# Substitutions in a minibinder against a Patescibacteria four-helix bundle protein

The target is a four-helix bundle protein from the Patescibacteria group.

Target sequence: MQELVALVYKLCKSLPEDEKYGLISQMKRAAVSVLSNFVEGYLKSSKKEKLLYLERSATSLLELEAQVEVCLVLGYLNESDSQIFSQKKSEVGYLLHRYKSKII

Starting binder: EKKKKKKKHKFKFKKKKFKHKHKHKHGHGHHGHGDDDDDELLILQMKQYMMQKFIAMLRALRIMKKNGGDKKIVVAIVMALMAARNAVLA

The predicted pose of the binder on its target:
Amino acid sequence: MQELVALVYKLCKSLPEDEKYGLISQMKRAAVSVLSNFVEGYLKSSKKEKLLYLERSATSLLELEAQVEVCLVLGYLNESDSQIFSQKKSEVGYLLHRYKSKII
Amino acid sequence: EKKKKKKKHKFKFKKKKFKHKHKHKHGHGHHGHGDDDDDELLILQMKQYMMQKFIAMLRALRIMKKNGGDKKIVVAIVMALMAARNAVLA
């Protein structure tokens, strides 16, 4: 989880400063939300609340993926960045899926 | 014949999963608050579905750009897609 946040902050350094309040802000927020929702769900005692927070985390991961795709379309990120992000997103997505399966 | 549409109220019964799981097989009515959380989960799943479609469209646009598509048209479509996403998520 933490590696995803670090990667997103690194990728944001490639974005133009005028995106500071647009894509950069949204991407950083989405990345942090993946982690914070996961942690919040882990701390809940109810299976229902755990599932809710895990779904929130998964939704944030998809938001982040969409924002990265926007960056790729606009040319802010290159194919190497895309591959690095895809790898980390897959790792996090798999972790979320496995954890959700253990709760159900 | 329009009566069939009234079955929309049956969406509460669409939560058929809840009734068969959760050891609550006794059908006991402890679900006083559970419906609210189920609704939020459904909304989140719908958002995830829409985001996946949004991502697929962005990938298609990236391919068009790589194949020499008009850059101004690609950017305009991206802006329209971002606006549509924001309207849905508002």

Every structure and outcome here comes from computation, not from an assay.

## Leu41→Met/Met79→Arg/Arg85→Lys

Leu41→Met/Met79→Arg/Arg85→Lys probably improves on the starting binder, so this mutant becomes the reference, the best design so far. In binder helix 2, Met41 keeps leucine's contacts with target Leu51, Leu52 and Glu55. In helix 3, Arg79 gains a salt bridge to target Glu19, while Lys85 loses arginine's hydrogen bond to Gln26. The new bridge may help, but it isn't tested alone.

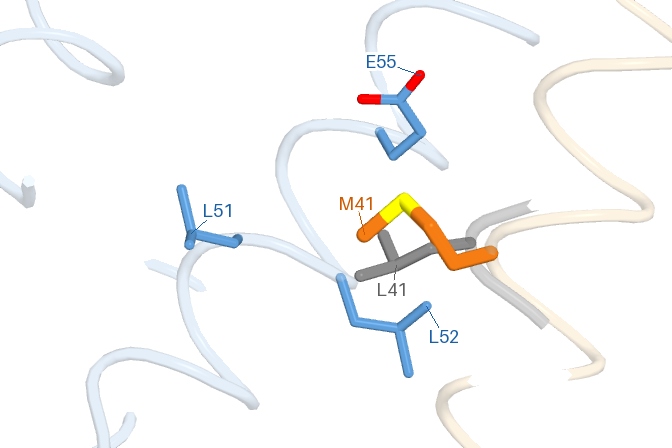
Leu41→Met beside target Leu51, Leu52 and Glu55, with the old side chain gray, the new one orange and target residues blue. Only one of the repeated predictions is pictured each time, with dashes for its possible hydrogen bonds; only those that persist from model to model count as bonds in the text.

## Arg59→Ala/Lys66→Leu

The binder bearing Arg59→Ala/Lys66→Leu is predicted to stick far worse than the reference. In helix 2, Arg59 pairs with target Glu65 and Glu69, and Lys66 with Glu79. Neutral side chains cannot make these salt bridges, which may be why the mutant has no reliable placement.

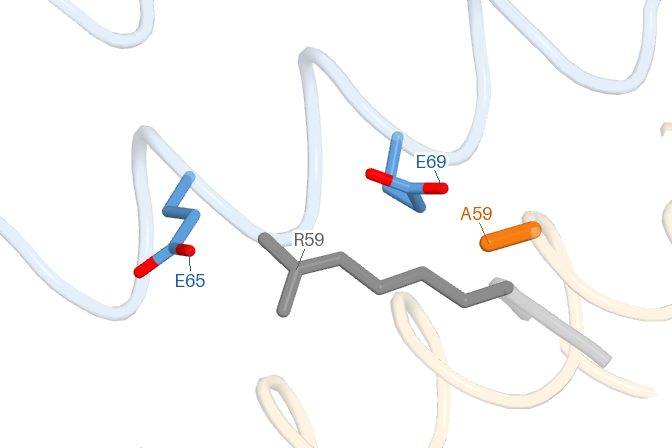
Arg59→Ala overlaid on the reference pose, with target Glu65 and Glu69.

## Asp35→Arg/Arg59→Gln

The Asp35→Arg/Arg59→Gln mutant is modelled as engaging far more weakly, with an uncertain binding mode. Binder Asp35 has no lasting target contact, so suspicion falls on position 59. Glutamine can hydrogen-bond, but it lacks arginine's charge and reach toward the target glutamates.

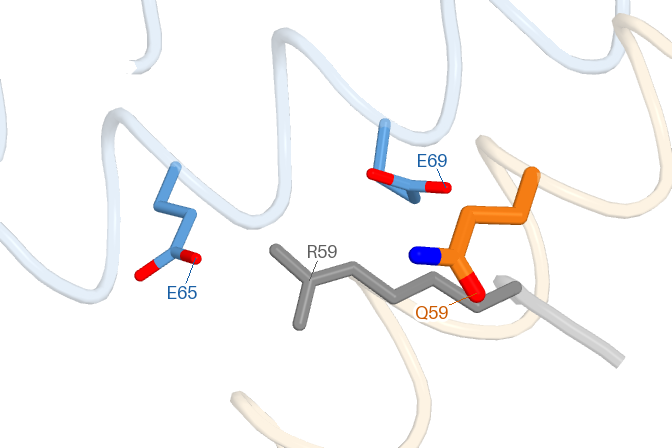
Arg59→Gln overlaid on the reference pose, with target Glu65 and Glu69.

## Gln52→Arg/Val75→Asp

With Gln52→Arg/Val75→Asp installed, the binder is predicted to be superior, and it becomes the reference. Arg52 in helix 2 still rests against target Leu62, and Asp75 in helix 3 against Leu74. The partners are unchanged, so the contacts don't explain the gain.

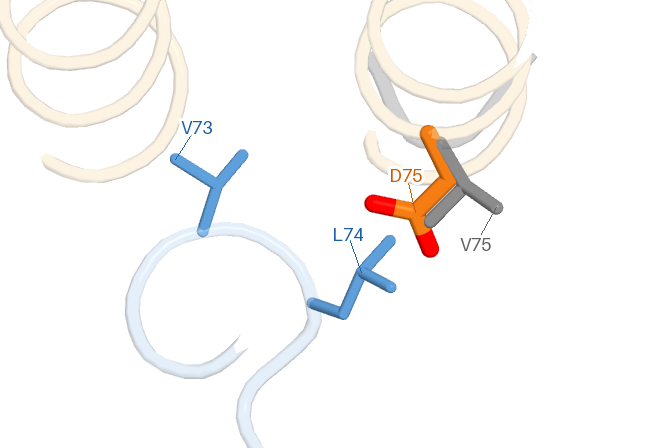
Val75→Asp beside target Val73 and Leu74.

## His31→Asp/Arg62→Lys

With His31→Asp/Arg62→Lys, the binder is expected to bind far less tightly, and its position becomes uncertain. Binder His31 lies in a loop without steady target contact, whereas Arg62 in helix 2 pairs with target Glu69 and leans on Leu72. Lysine keeps the charge, so arginine's length and flat guanidinium group may matter.

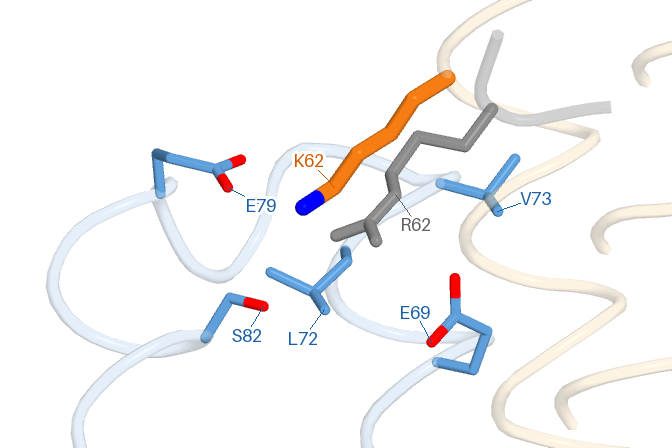
Arg62→Lys overlaid on the reference pose, with target Glu69, Leu72, Val73 and Glu79.

## Asp37→Val/Met51→Leu

In the prediction, Asp37→Val/Met51→Leu seems favorable to binding, and both are carried forward. Early in helix 2, Asp37 only grazes target Lys48 and Leu52, while Val37 nestles against them, plausibly because it suits their nonpolar carbons. Leu51 keeps methionine's contacts with target Leu62 and Glu63.

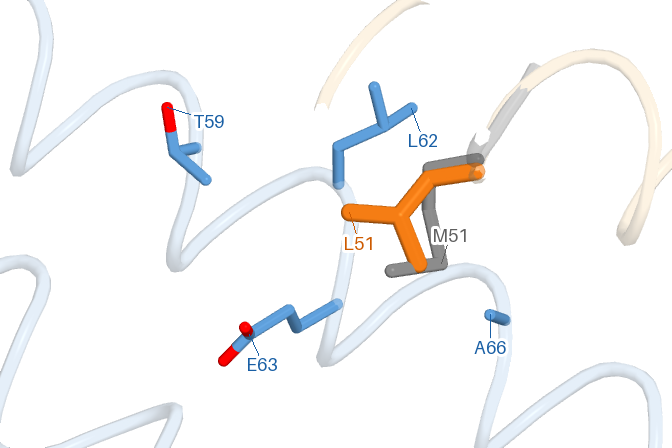
Met51→Leu beside target Thr59, Leu62, Glu63 and Ala66.

## Arg62→Tyr/Val78→Ile

Arg62→Tyr/Val78→Ile probably makes a far worse binder, with no dependable model of the complex. Tyrosine cannot replace the salt bridge to target Glu69. In helix 3, Val78 already touches target Val70, Val73 and Leu74, so isoleucine might crowd them. Either substitution could be responsible.

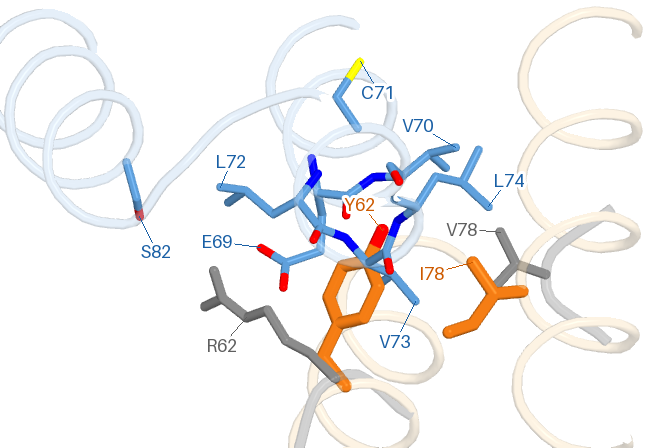
Arg62→Tyr/Val78→Ile overlaid on the reference pose, with target Glu69, Val70, Leu72, Val73 and Leu74.

## Gln45→Met/Arg62→Asn

The binder bearing Gln45→Met/Arg62→Asn is predicted to stick worse than the reference. Met45 in helix 2 makes fuller contact with target Glu55, but the short, neutral Asn62 loses target Glu69 and Leu72, keeping only Val73. That loss is the likely cost, although the contacts don't show why this mutant suffers less than the Lys62 one.

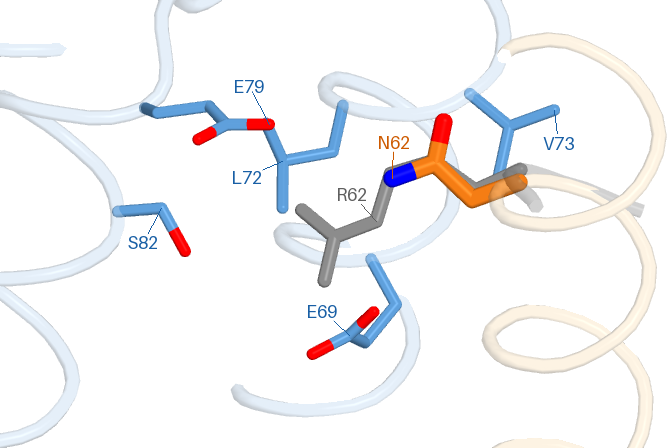
Arg62→Asn with target Glu69, Leu72, Val73 and Glu79.

## Arg52→Ile/Phe54→Val/Arg59→Glu

The Arg52→Ile/Phe54→Val/Arg59→Glu mutant is computed to engage far more weakly and cannot be placed reliably. Glu59 would bring negative charge to target Glu65 and Glu69, making repulsion a likely factor. The mutant also shortens the helix 2 side chains that touch target Leu62 (Arg52) and Ala66 and Val70 (Phe54), so the blame may be shared.

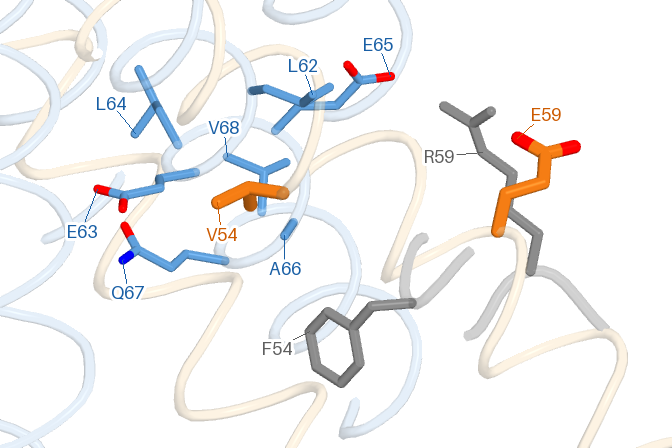
Arg59→Glu and Phe54→Val overlaid on the reference pose, with target Leu62, Glu65 and Ala66.

## Lys47→Tyr/Val78→Lys

With Lys47→Tyr/Val78→Lys installed, the binder is predicted to be far inferior. Tyr47 in helix 2 keeps contact with target Thr59 and adds a hydrogen bond to Glu63. However, Lys78 leaves the target's Val70/Val73/Leu74 patch, and binder Asp75 and Arg79 lose target contacts too. A long, charged side chain probably unsettles helix 3 on this greasy surface.

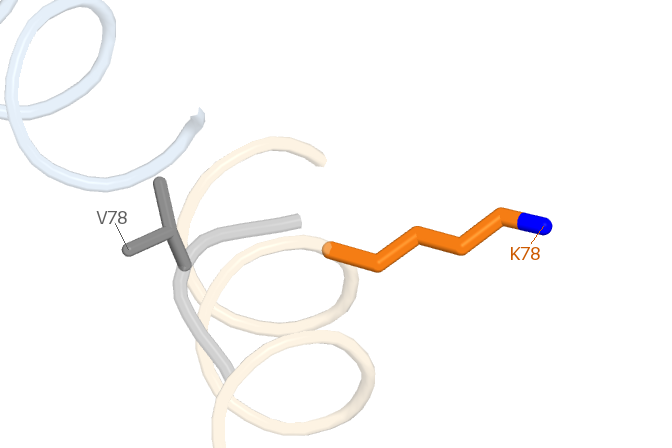
Val78→Lys with the earlier binder overlaid on the mutant's pose, and no target residue near enough to draw.

## Gln48→Lys/Ile55→Lys

With Gln48→Lys/Ile55→Lys, the binder is expected to bind far less tightly, and its pose is unresolved. Midway along helix 2, Gln48 hydrogen-bonds to target Thr59 and to the backbone and side chain of Glu55. Lysine cannot mimic an amide that both donates and accepts. Lys55 also brings a charge to the spot where isoleucine covers target Glu65 and Ala66.

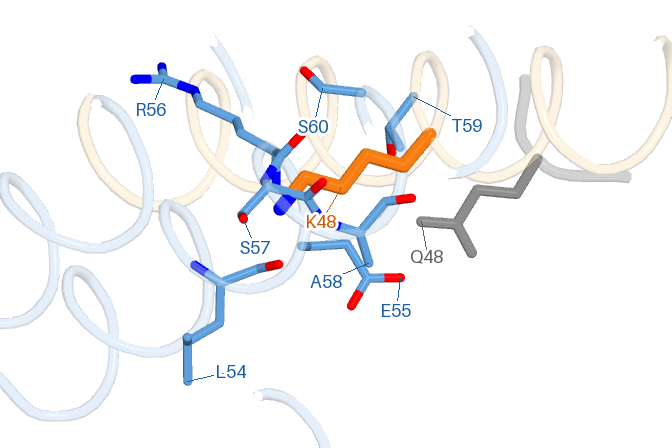
Gln48→Lys overlaid on the reference pose, with target Glu55, Ala58 and Thr59.

## Met41→Pro/Lys65→Arg

Met41→Pro/Lys65→Arg seems unfavorable to binding in the prediction. Late in helix 2, Arg65 preserves lysine's hydrogen bond to the backbone of target Val73. Pro41 keeps target Leu52 but loses Glu55, and proline tends to distort helices, making it the likelier cause.

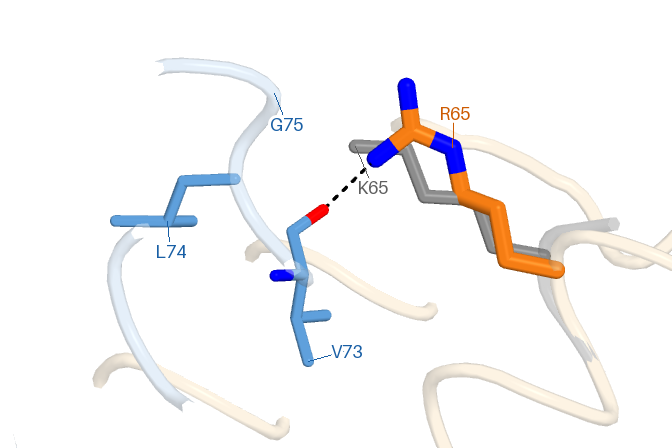
Lys65→Arg beside target Val73, Leu74 and Gly75.

## Met82→Leu/Leu89→Met

Met82→Leu/Leu89→Met probably gives a better binder, which becomes the reference. In helix 3, Leu82 retains contact with target Leu23 and Val70, and Met89 newly brushes Glu63, while binder Lys47 loses target Thr59. The less flexible leucine may suit this hydrophobic spot, but the contacts offer no clear explanation.

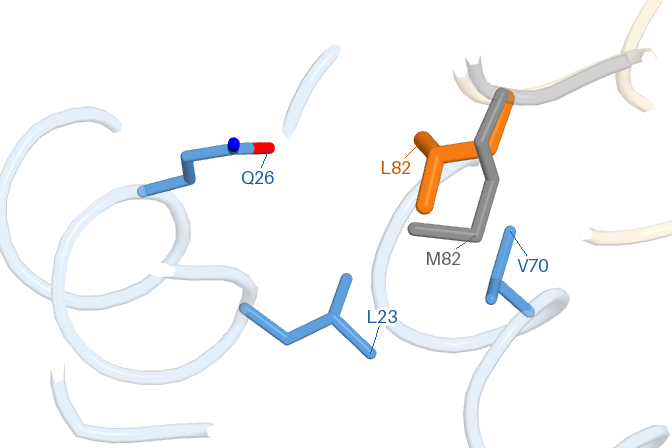
Met82→Leu beside target Leu23, Gln26 and Val70.

## Ile55→Val/Leu82→Ile

The binder bearing Ile55→Val/Leu82→Ile is predicted to stick about as well as the reference, which stays. Val55 still covers target Glu65 and Ala66, while Ile82 keeps Val70 but loses Leu23. Binder Phe54 loses target Ala66 and Val70, and binder Lys85 and Met89 settle against target Glu63, so losses and gains may cancel.

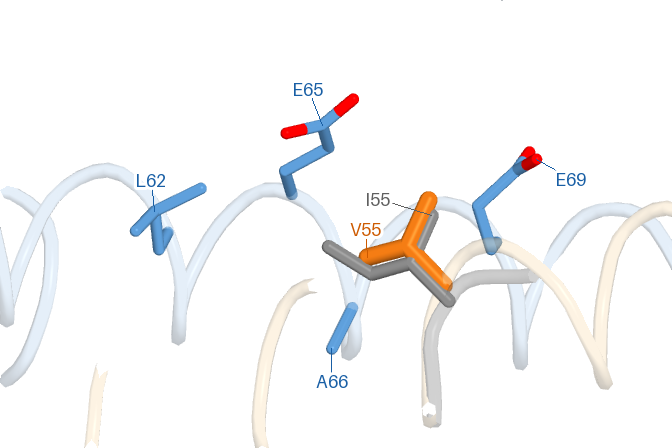
Ile55→Val beside target Leu62, Glu65, Ala66 and Glu69.

## Glu40→Arg/Val78→Ala

The Glu40→Arg/Val78→Ala mutant is modelled as engaging more strongly and becomes the reference. Arg40 in helix 2 keeps target Leu52 but gives up the salt bridge to Arg56. Ala78 retains only target Val73, and binder Phe54 loses target Ala66 and Val70.

Further along helix 3, however, Asn86 gains a hydrogen bond to target Gln26, and Lys85 and Met89 lie against Glu63. Alanine may let this helix seat differently, though neither substitution is tested alone.

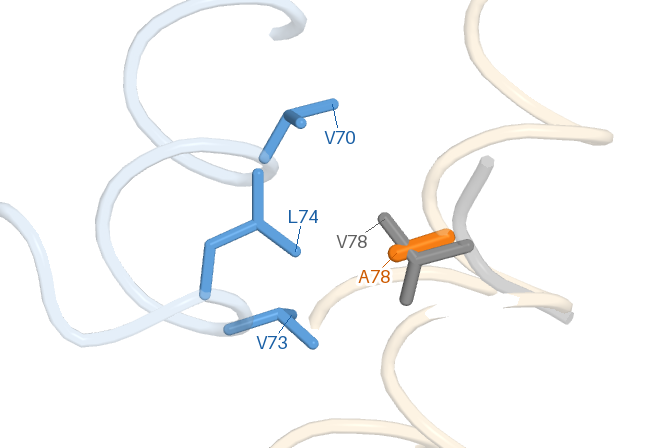
Val78→Ala with target Val70, Val73 and Leu74.

## Asp35→His/Arg40→Met

With Asp35→His/Arg40→Met installed, the binder is predicted to be roughly equivalent, and the reference stays. His35, like aspartate, makes no lasting target contact. Met40 touches target Leu52 as arginine does, suggesting that a positive charge is unnecessary here.

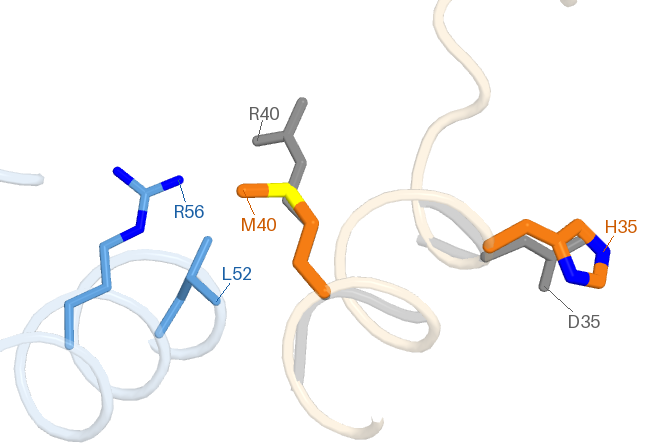
Arg40→Met and Asp35→His with target Leu52 and Arg56.

## Leu58→Ile/Lys65→Phe

With Leu58→Ile/Lys65→Phe, the binder is expected to bind far less tightly. Ile58 in helix 2 keeps leucine's partners, target Glu69 and Val70. Phe65 only skims target Val73, and its ring cannot donate the hydrogen bond to that backbone. This is the clearest loss, though isoleucine's different branching could contribute.

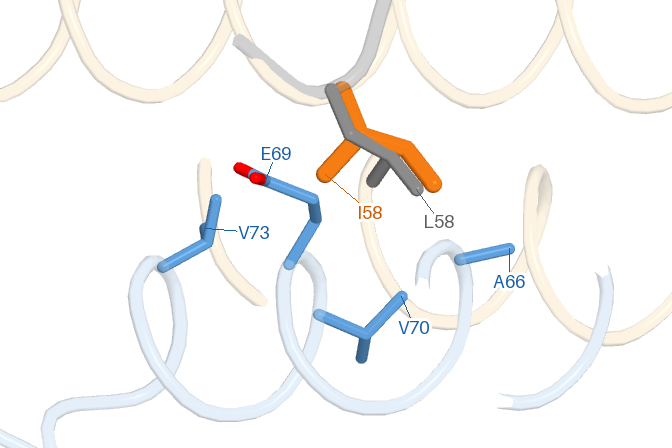
Leu58→Ile with target Ala66, Glu69, Val70 and Val73.

## Asp38→Gln/Gln48→Arg/Lys85→Tyr

Asp38→Gln/Gln48→Arg/Lys85→Tyr seems strongly unfavorable to binding in the prediction. Arg48 trades glutamine's hydrogen bonds to target Glu55 and Thr59 for a salt bridge to Glu55, probably a poor exchange given the Lys48 mutant. Other losses may add to it: Tyr85 swaps a salt bridge to target Glu63 for a hydrogen bond, binder Met89 leaves that glutamate, and Gln38 loses a faint contact with target Lys48.

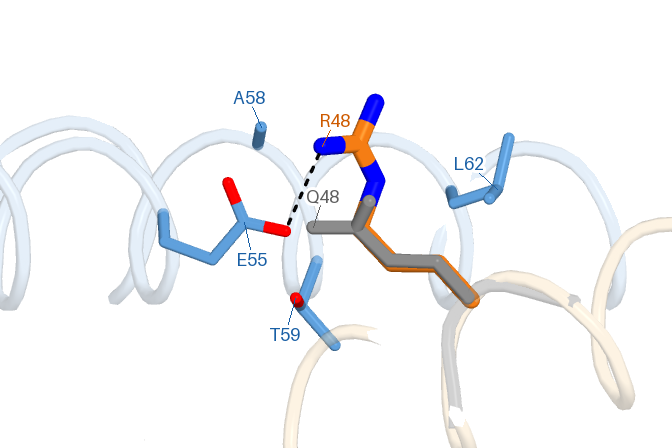
Gln48→Arg beside target Glu55, Ala58, Thr59 and Leu62.

## The final design

The best design overall is the reference reached with Glu40→Arg/Val78→Ala. It is predicted to bind far better than the starting binder, with a confidently modelled interface.

Final binder: EKKKKKKKHKFKFKKKKFKHKHKHKHGHGHHGHGDDVDDRMLILQMKQYMLRKFIAMLRALRIMKKNGGDKKIVDAIARALLAAKNAVMA

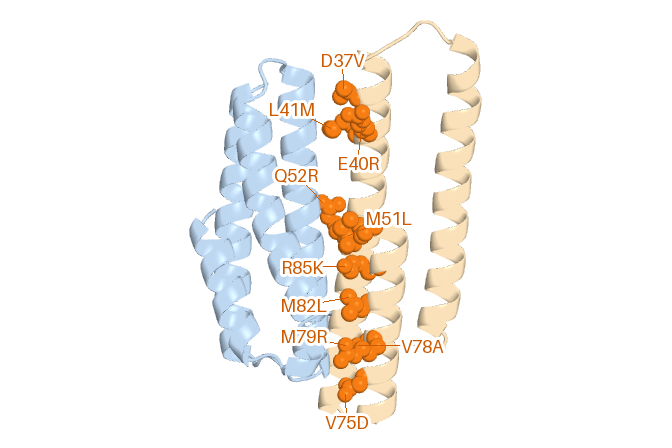
The whole final complex, with the target pale blue, the binder pale orange and side chains that differ from the start as orange spheres.

## What this target wants

Every mutant combines substitutions, so these preferences are inferred. The predictions favor keeping the polar anchors of binder helix 2: Gln48 against target Glu55 and Thr59, Arg59 against Glu65 and Glu69, and Arg62 against Glu69 and Glu79. Binder position 65 appears to need a hydrogen-bond donor for the target Val73 backbone, and Lys66 adds a bridge to target Glu79.

Around these anchors, the predictions favor moderately sized nonpolar side chains. Binder Val37 and Met41 meet target Leu52, while binder Leu44, Leu51, Ile55 and Leu58 follow the target helix from Glu55 to Val70. In helix 3, they favor a small residue at 78 and an aliphatic one at 82, with Arg79 and Lys85 reaching target Glu19 and Glu63. Binder position 40 accepts either arginine or methionine.

The predictions argue against replacing binder Gln48, Arg59 or Arg62, even with a residue as similar as lysine at 62. They also disfavor mutants with proline at 41, lysine at 55, phenylalanine at 65, or anything larger than valine at 78.